# Minibinder mutations against a Bacteroides DUF306 protein

The target was the DUF306 domain-containing protein from Bacteroides reticulotermitis.

Target sequence: MKQYEKQASIETAEWSLISVKNVVSDKELVPTDGFPVTMKIVGDKVSGVSGCNNYNGMVTVDKKTIKFERMISTKKYCMQGMDVENAVLKVFASADGYELEADRLTLKHGSEVLATFEALSGKKQVE

Starting binder sequence: QLNFFKGKNYPPQEIFVSDPNDGVEMIFPVIFPENLSDKDWDKLYDFVIEEYEKEKAKRKAKKKQ

Folding the sequences together gives this model.
Amino acid sequence: MKQYEKQASIETAEWSLISVKNVVSDKELVPTDGFPVTMKIVGDKVSGVSGCNNYNGMVTVDKKTIKFERMISTKKYCMQGMDVENAVLKVFASADGYELEADRLTLKHGSEVLATFEALSGKKQVE
Amino acid sequence: QLNFFKGKNYPPQEIFVSDPNDGVEMIFPVIFPENLSDKDWDKLYDFVIEEYEKEKAKRKAKKKQ
């Protein structure tokens, strides 16, 4: 009966991307050094850095489902990180569910894992 | 071209907009200052989304021709 003690809240944590599936190539990508990908959800708003650019949008989180809507981002060009950034934006377009286990947040479409994030704030302070 | 801060001369910057519900994507050249604060980003968001919805409605009407 201790599972809730270690589980990060989706709204109280800042999330950092561990990996994302490129939905076109079916390959797994990891963030480029120096171009982290972050996600923070507060209420019905989501925001973060997708590598090169900043993004903002709306999000609805229910018990098992997550839905991203009306996403905007800047369109700066960087020589690195654009493949990951593009993959992340496509994940936001197709994600319909999530799993939250310990300090990990997984975005899914049906049973398919699209992206995995880890909680940042809790880990850095505990070390 | 959209003017977010009226009465100021900023070069246009591109804002990409998408709505996963319908998969419609757009890019707007928007006049706004570089290095916006987080608070001003919220205002820019509302501004851009309003224009995005207007343009979606226009495209939908033209498809019926």
């Amino acid at each position: 009966m201790k599972q809730y003690e270690k589980q990060a809240s989706i709204e109280t944590a800042e999330w950092s991307l561990i990996s994302v599936k490129n939905v076109v190539s079916d390959k797994e990508l990891v963030p480029t050094d120096g171009f982290p990908v972050t996600m923070k959800i507060v209420g019905d708003k989501v925001s973060g850095v997708s590598g090169c650019n900043n993004y903002n949008g709306m999000v609805t989180v229910d018990k098992k489902t997550i839905k991203f809507e009306r996403m905007i981002s800047t369109k700066k060009y960087c020589m690195q990180g654009m493949d990951v950034e593009n993959a992340v934006l496509k994940v936001f377009a197709s994600a319909d569910g999530y799993e939250l286990e310990a300090d990990r947040l997984t975005l899914k479409h049906g049973s398919e894992v699209l992206a995995t994030f880890e909680a940042l704030s809790g880990k850095k302070q505990v070390e | 071209q959209l003017n977010f801060f009226k009465g100021k001369n900023y070069p246009p910057q591109e804002i990409f907009v998408s709505d996963p519900n319908d998969g419609v994507e757009m890019i707007f050249p928007v006049i706004f200052p570089e290095n916006l604060s987080d608070k001003d980003w919220d205002k820019l968001y509302d501004f851009v989304i309003e224009e995005y919805e207007k343009e979606k409605a226009k495209r939908k009407a033209k498809k019926k021709q």

All structures and binding effects described here came from computational prediction, not laboratory measurement.

## 1. Phe16→Leu/Val17→Ala

In the binder's first strand, Phe16 formed a backbone hydrogen bond with target Ser73 and packed against target Lys75, while Val17 rested on target Ile72.

Incorporating these mutations was predicted to boost affinity, and the mutant became the current lead. Leu16 kept both contacts, and Ala17 only grazed target Met71 and Ile72. Binder helix residues Trp41 and Val48 now reached target Asn54 and Ile72, respectively, perhaps because smaller strand side chains let the helix settle closer.

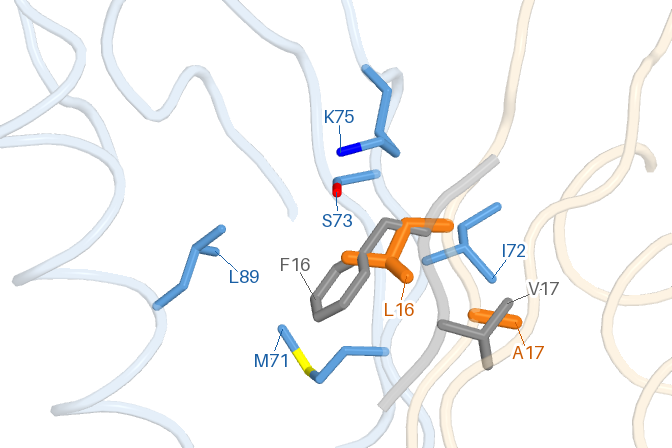
Phe16→Leu/Val17→Ala beside target Met71, Ile72, Ser73 and Lys75, with old side chains gray, new ones orange and target residues blue. Each close-up shows one of several predicted models, with close polar atoms joined by dashes; some don't hold up in repeat predictions, and the text doesn't count them.

## 2. Ile15→Ser/Asn21→Arg

First-strand Ile15 lay against target Ile72, Ser73 and Thr74, and loop residue Asn21 hydrogen-bonded to target Lys67.

Next to the current lead, this mutant was predicted to bind far worse. It could not be reliably placed on the target, possibly because serine removed hydrophobic packing, though Arg21 may have contributed.

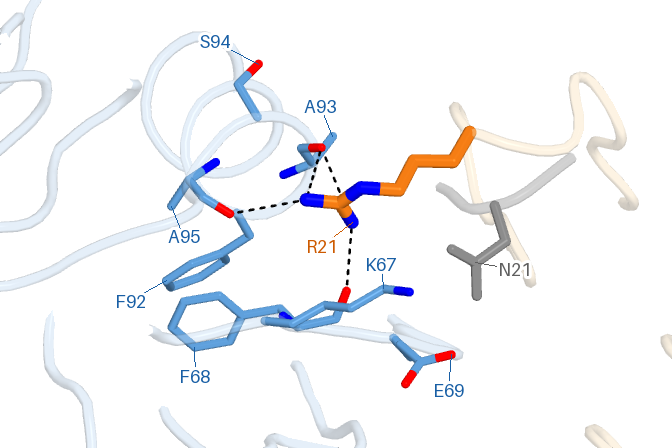
Asn21→Arg with target Lys67, Phe68 and Glu69.

## 3. Glu14→Arg/Leu16→Ile/Asn21→Ser/Tyr45→Trp

Strand residues Glu14 and Leu16 paired with the target backbone and touched its Lys75, while Asn21 bonded to target Lys67. Helix residue Tyr45 covered target Asn56, Gly57, Met58, Arg70 and Ile72, and hydrogen-bonded to the Arg70 backbone.

The modelled interaction suffered greatly. Strand pairing survived, but Ser21 lost its partner, and Trp45 shifted toward target Asn54 and Tyr55 without the backbone bond. The larger ring may not have fitted the tyrosine's site.

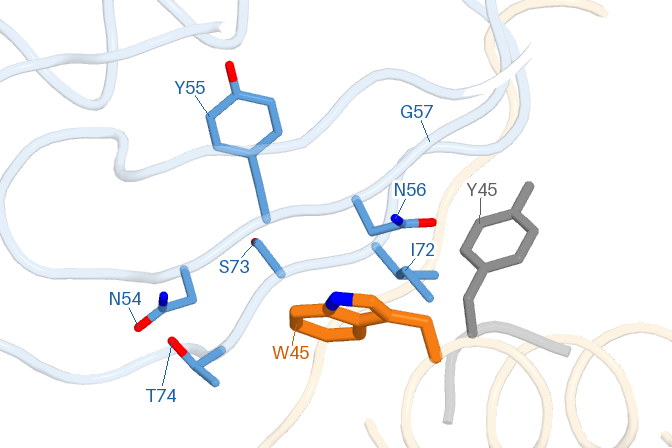
Tyr45→Trp with target Asn54, Tyr55, Asn56 and Ile72.

## 4. Glu14→Leu/Leu44→Gln

Glu14 packed against target Lys75 and bonded to its backbone. Leu44, in the helix, only brushed target Ile72.

With these mutations, the binder was expected to bind less strongly. Leu14 kept only the backbone bond, and Gln44 remained marginal. Lost Lys75 packing was an incomplete explanation, since a later mutant tolerated that loss.

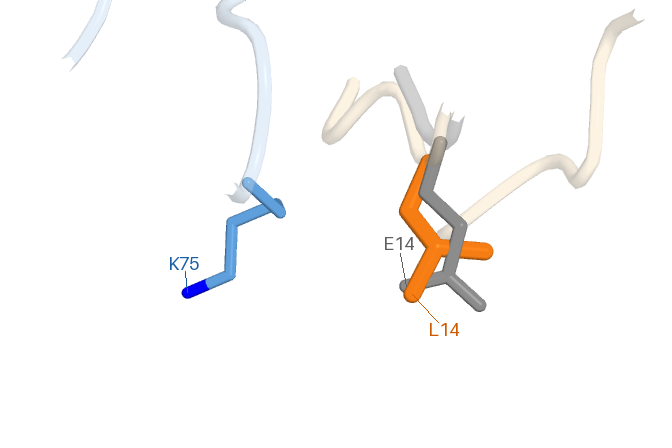
Glu14→Leu beside target Lys75.

## 5. Ala17→Gly/Asp42→Glu/Leu44→Asn/Asp46→Asn

Strand residue Ala17 grazed target Met71 and Ile72. In the helix, Leu44 and Asp46 skimmed target Ile72 and Lys45, respectively, and Asp42 had no stable partner.

Incorporating these mutations sharply reduced predicted affinity, leaving no dependable pose. With so few contacts at stake, the binder's fold may have been weakened: glycine loosens strands, and asparagine suits helices poorly.

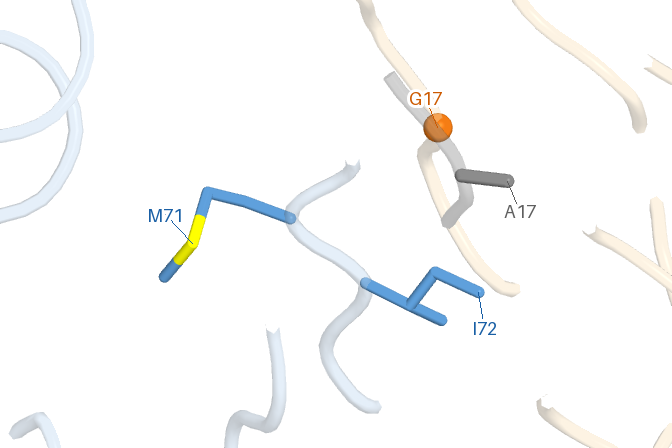
Ala17→Gly near target Met71 and Ile72.

## 6. Ile15→Asn/Leu16→Lys

These first-strand neighbors together contacted the target from Ile72 through Lys75.

Next to the current lead, the mutant was predicted to bind much worse, and its position was uncertain. Both mutations replaced hydrophobic side chains with polar ones, and Lys16 may also have repelled target Lys75.

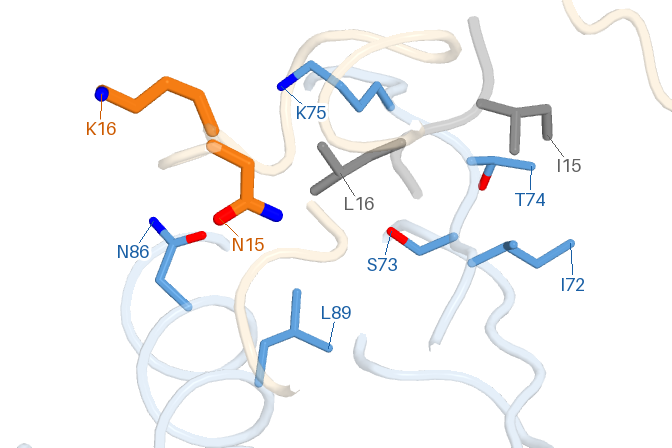
Ile15→Asn/Leu16→Lys, overlaid on the earlier design's pose, with target Ile72 through Lys75.

## 7. Ile15→Val/Asn21→Lys/Glu53→Gln

Ile15 touched target Ile72 through Thr74, Asn21 bonded to target Lys67, and helix residue Glu53 barely reached target Arg70.

The computed interaction was essentially unaffected, so the lead stayed. Val15 retained Ile72, and Gln53 remained peripheral. Lys21 formed a salt bridge with target Glu69 but approached the positive Arg70, effects that may have cancelled.

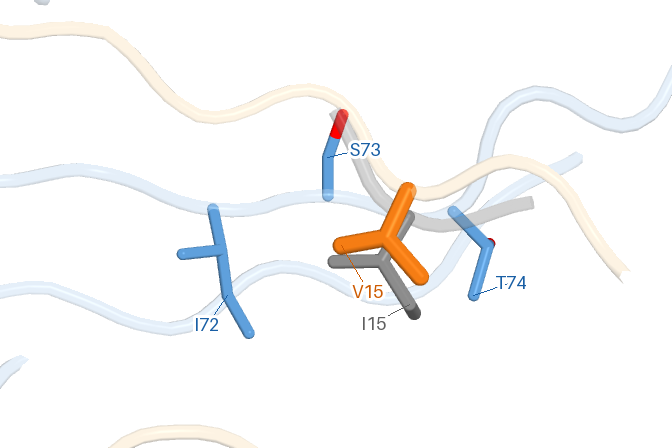
Ile15→Val against target Ile72, Ser73 and Thr74.

## 8. Glu14→Lys/Ile27→Val/Leu44→Phe

Glu14 and second-strand Ile27 both packed against target Lys75, while Leu44 brushed target Ile72.

So mutated, the binder was expected to bind about as strongly, and the lead was retained. Lys14 kept only its backbone bond, and Val27 still touched Lys75. Phe44 packing on Ile72, plus a salt bridge from binder Asp42 to target Lys45, may have compensated.

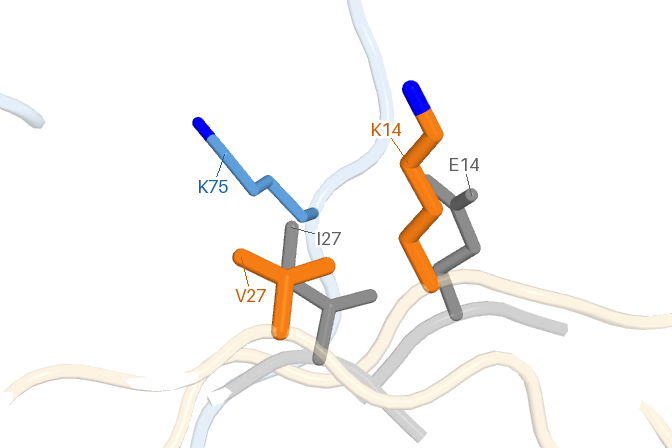
Glu14→Lys/Ile27→Val around target Lys75.

## 9. Val24→Glu/Met26→Val/Phe32→Met/Asp38→Gln

Loop residue Phe32 rested on target Thr74. Second-strand Val24 and Met26 and helix residue Asp38 made no lasting target contact.

Incorporating all four mutations raised predicted affinity, making this the current lead. Met32 gave up Thr74, and Glu24 and Val26 stayed off the interface. Gln38 hydrogen-bonded to target Asn56, so its longer reach was a plausible, though not isolated, source of the gain.

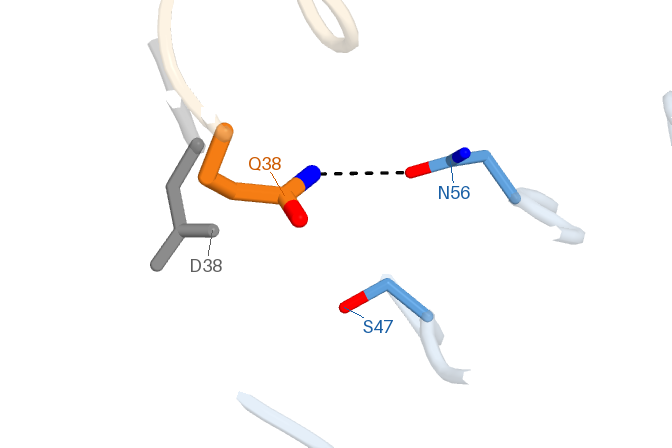
Asp38→Gln near target Ser47 and Asn56.

## 10. Ala17→His/Asp19→Ser/Ile27→Leu

In the strands, Ala17 skimmed target Met71 and Ile72, Asp19 lay against target Arg70, and Ile27 met target Lys75.

Next to the current lead, the mutant was predicted to bind far worse, with no convincing placement. Ser19 and Leu27 each appeared later in mutants that still docked, suggesting that bulky His17 crowded the interface.

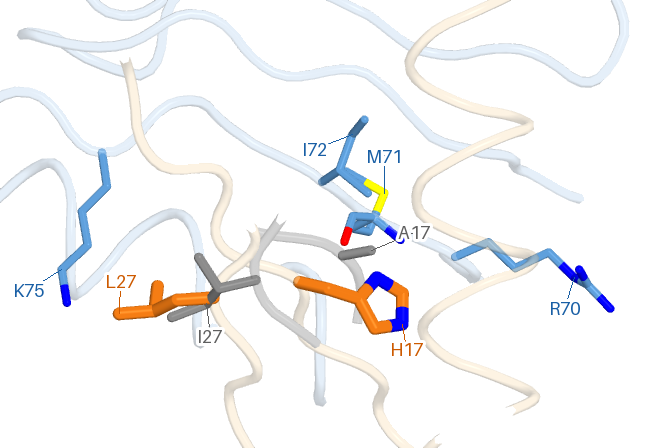
Ala17→His/Ile27→Leu with target Met71, Ile72 and Lys75.

## 11. Ile27→Thr/Pro29→Asp/Ile31→Pro

Of these second-strand residues, only Ile27 contacted the target, at Lys75.

The modelled interaction benefited, and this mutant became the current lead. Thr27 only grazed Lys75, Asp29 and Pro31 made no stable contact, and binder Gln13 gained packing against target Thr74. These contacts explained little; the strand's shape may have changed favorably.

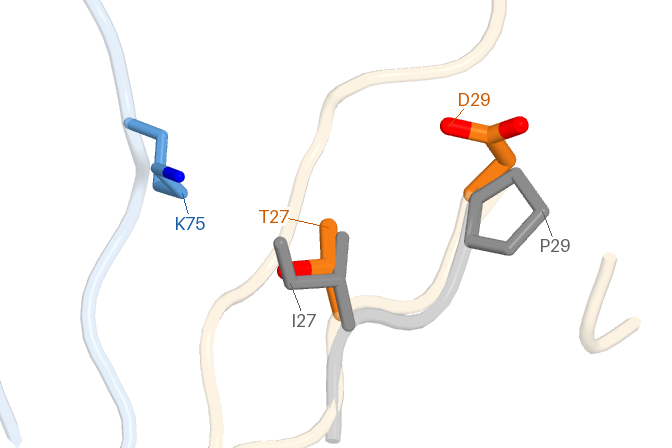
Ile27→Thr/Pro29→Asp with target Lys75.

## 12. Ala17→Val/Gln38→Asp/Ile49→Met

Ala17 lightly touched target Met71 and Ile72. In the helix, Gln38 bonded to target Asn56, and Ile49 packed against target Arg70 and Ile72.

With these mutations, the binder was expected to bind less strongly. Val17 regained Ile72, but Met49 and binder Trp41 lost it, and Asp38 no longer reached Asn56. Reverting positions 17 and 38 may have loosened the helix's hold.

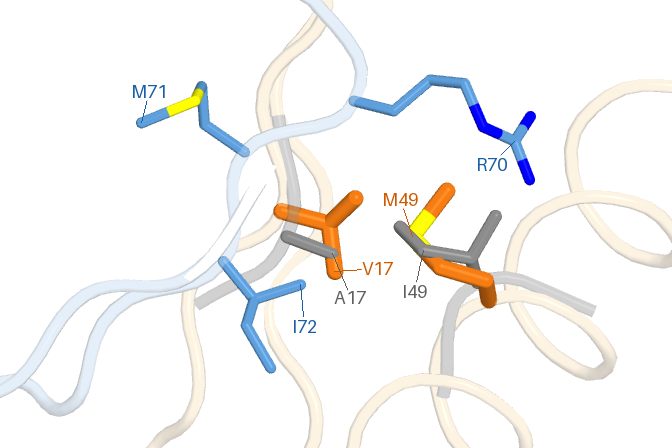
Ala17→Val/Ile49→Met with target Arg70, Met71 and Ile72.

## 13. Thr27→Leu/Tyr45→Phe

Thr27 skimmed target Lys75. Besides its broad packing, Tyr45 now hydrogen-bonded to the backbones of target Met58 and Arg70.

Incorporating this pair lowered predicted affinity. Leu27 remained marginal, while Phe45 preserved the packing and added target Met71 but made neither hydrogen bond. The missing hydroxyl was the likeliest cause.

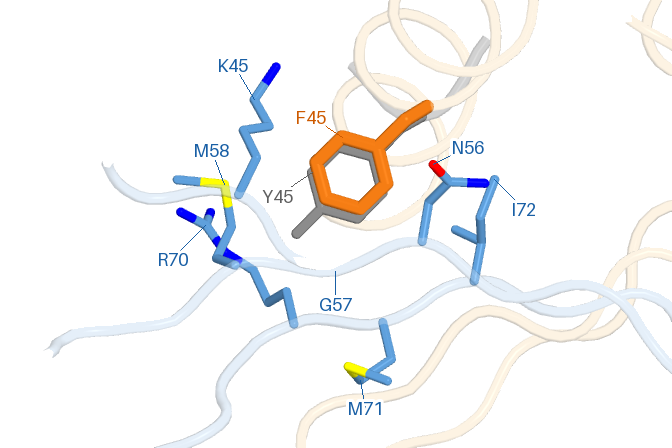
Tyr45→Phe among target Asn56, Gly57, Met58, Arg70 and Ile72.

## 14. Ile15→His/Leu16→Asp/Thr27→Glu

Ile15 packed against target Ile72 and Thr74, Leu16 engaged target Ser73 and Lys75, and Thr27 grazed Lys75.

Next to the current lead, this mutant was predicted to bind much worse. No trustworthy pose emerged, probably because the first strand lost hydrophobic packing and gained aspartate, a poor strand former.

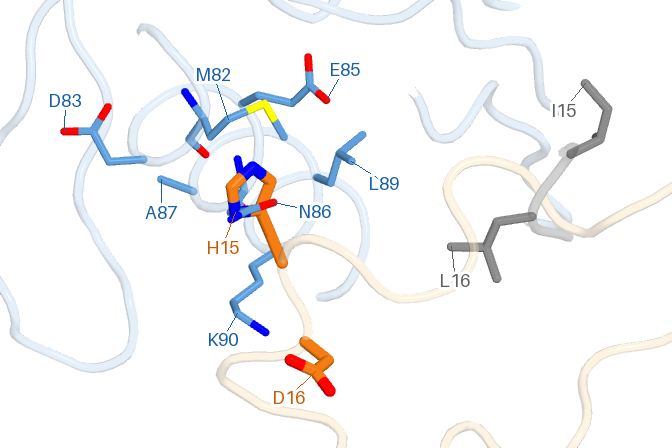
Ile15→His/Leu16→Asp, overlaid on the earlier design's pose, with target Glu85, Asn86 and Leu89.

## 15. Asp22→Thr/Asn35→Lys/Ile49→Met/Tyr52→Ala

Loop residues Asp22 and Asn35 had no stable target partners. In the helix, Ile49 met target Arg70 and Ile72, and Tyr52 brushed Arg70.

The computed interaction was largely unaffected, and the lead stayed. Met49 kept Arg70 and traded Ile72 for target Met71. The other three new residues made no steady contact, suggesting tolerant positions.

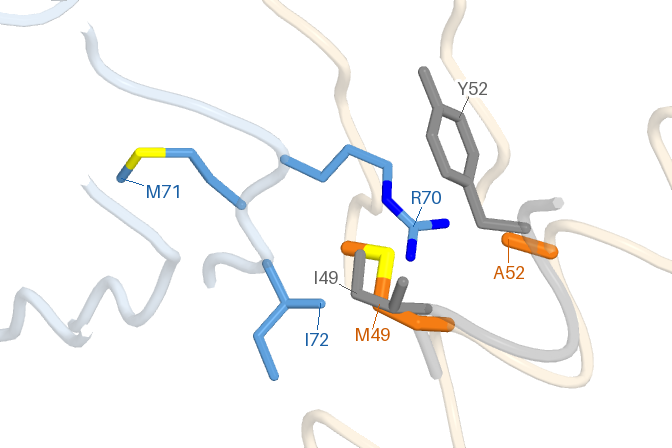
Ile49→Met/Tyr52→Ala near target Arg70, Met71 and Ile72.

## 16. Glu14→Lys/Leu16→Glu/Asp19→Ser/Tyr45→Arg

Glu14 and Leu16 paired with the backbones of target Lys75 and Ser73, Asp19 touched target Arg70, and Tyr45 bonded to target Met58 and Arg70.

So mutated, the binder was expected to bind less strongly. Strand pairing held and Glu16 formed a salt bridge with Lys75, but Ser19 barely reached Arg70. Arg45 lost the tyrosine's hydrogen bonds and sat near the like-charged target Lys45, probably outweighing the new bridge.

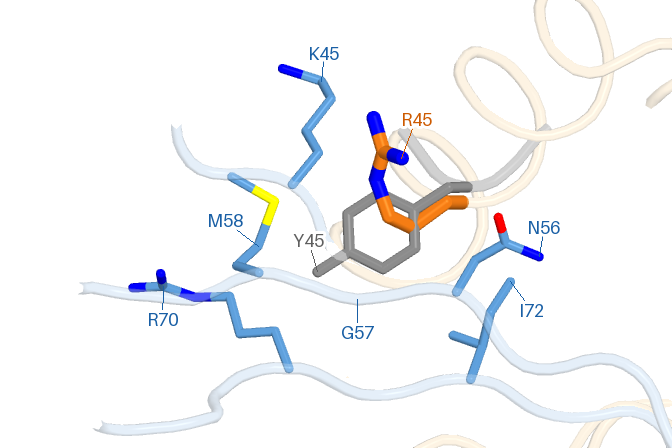
Tyr45→Arg with target Lys45, Asn56, Met58 and Arg70.

## 17. Leu16→Glu/Asn21→Pro/Asp46→Phe

Leu16 engaged target Ser73 and Lys75, Asn21 bonded to target Lys67, and helix residue Asp46 skimmed target Lys45.

Incorporating these mutations reduced predicted affinity. Glu16 again bridged to Lys75, but Pro21 lost the Lys67 bond and Phe46 found no partner. Proline may have reshaped the loop, as binder Asp19 now lay near the negative target Glu69.

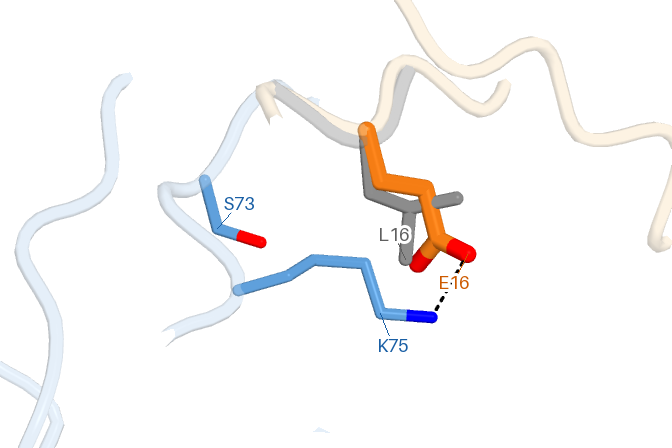
Leu16→Glu beside target Ser73 and Lys75.

## 18. Glu14→Asp/Ile15→Met/Tyr45→Phe/Glu53→Asp

Glu14 bonded to the target Lys75 backbone, and Ile15 touched target Ile72 and Thr74. Tyr45 bonded to target Met58 and Arg70, and Glu53 formed a salt bridge with Arg70.

Next to the current lead, this mutant was predicted to bind worse. Both aspartates preserved their contacts, but Met15 lost Ile72, and Phe45 slid toward target Asn54 and Tyr55. Binder Gln38 and Trp41 both lost target Asn56, suggesting that the helix had shifted without its hydroxyl anchor.

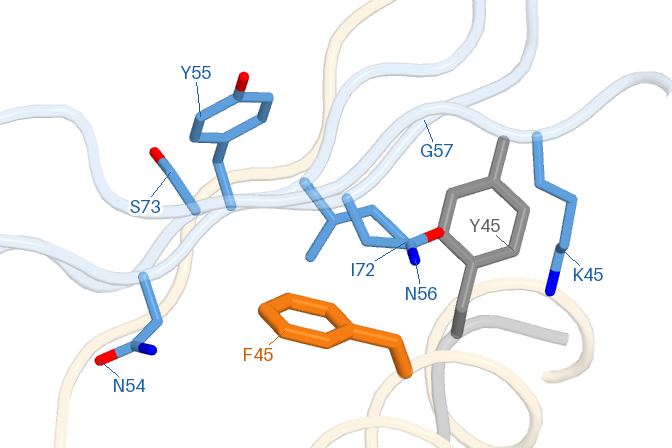
Tyr45→Phe with target Asn54, Tyr55, Asn56 and Ile72.

## What the target favored

Mutant 11, which also carried the mutations of mutants 1 and 9, was the best design. It was predicted to bind far better than the starting binder, with a confidently modelled interface.

Final binder sequence: QLNFFKGKNYPPQEILASDPNDGEEVTFDVPMPENLSQKDWDKLYDFVIEEYEKEKAKRKAKKKQ

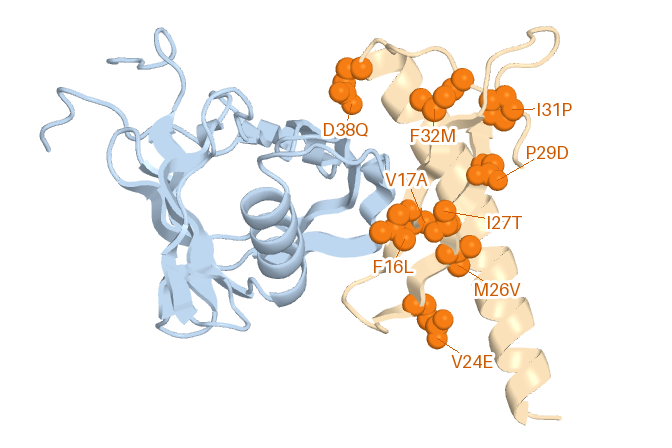
The final complex, with the target pale blue, the binder pale orange and side chains that differ from the start as orange spheres.

The predictions favored a binder strand whose residues 14, 16 and 18 paired with the backbones of target Lys75, Ser73 and Met71. Position 15 suited isoleucine or valine against target Ile72, position 16 leucine beside target Lys75, and position 17 a small alanine.

On the helix, they favored Tyr45, with its ring against target Asn56 through Met58 and its hydroxyl available to the Met58 and Arg70 backbones. Hydrophobic Trp41, Val48 and Ile49 surrounded target Ile72. At the edges, binder Gln38, Asn21 and Glu53 supplied polar partners for target Asn56, Lys67 and Arg70, respectively, although the last two were replaceable.

Although these changes were only tried in combination, the predictions argued against polar residues at 15, charged residues at 16, glycine or larger side chains at 17, and replacing Tyr45.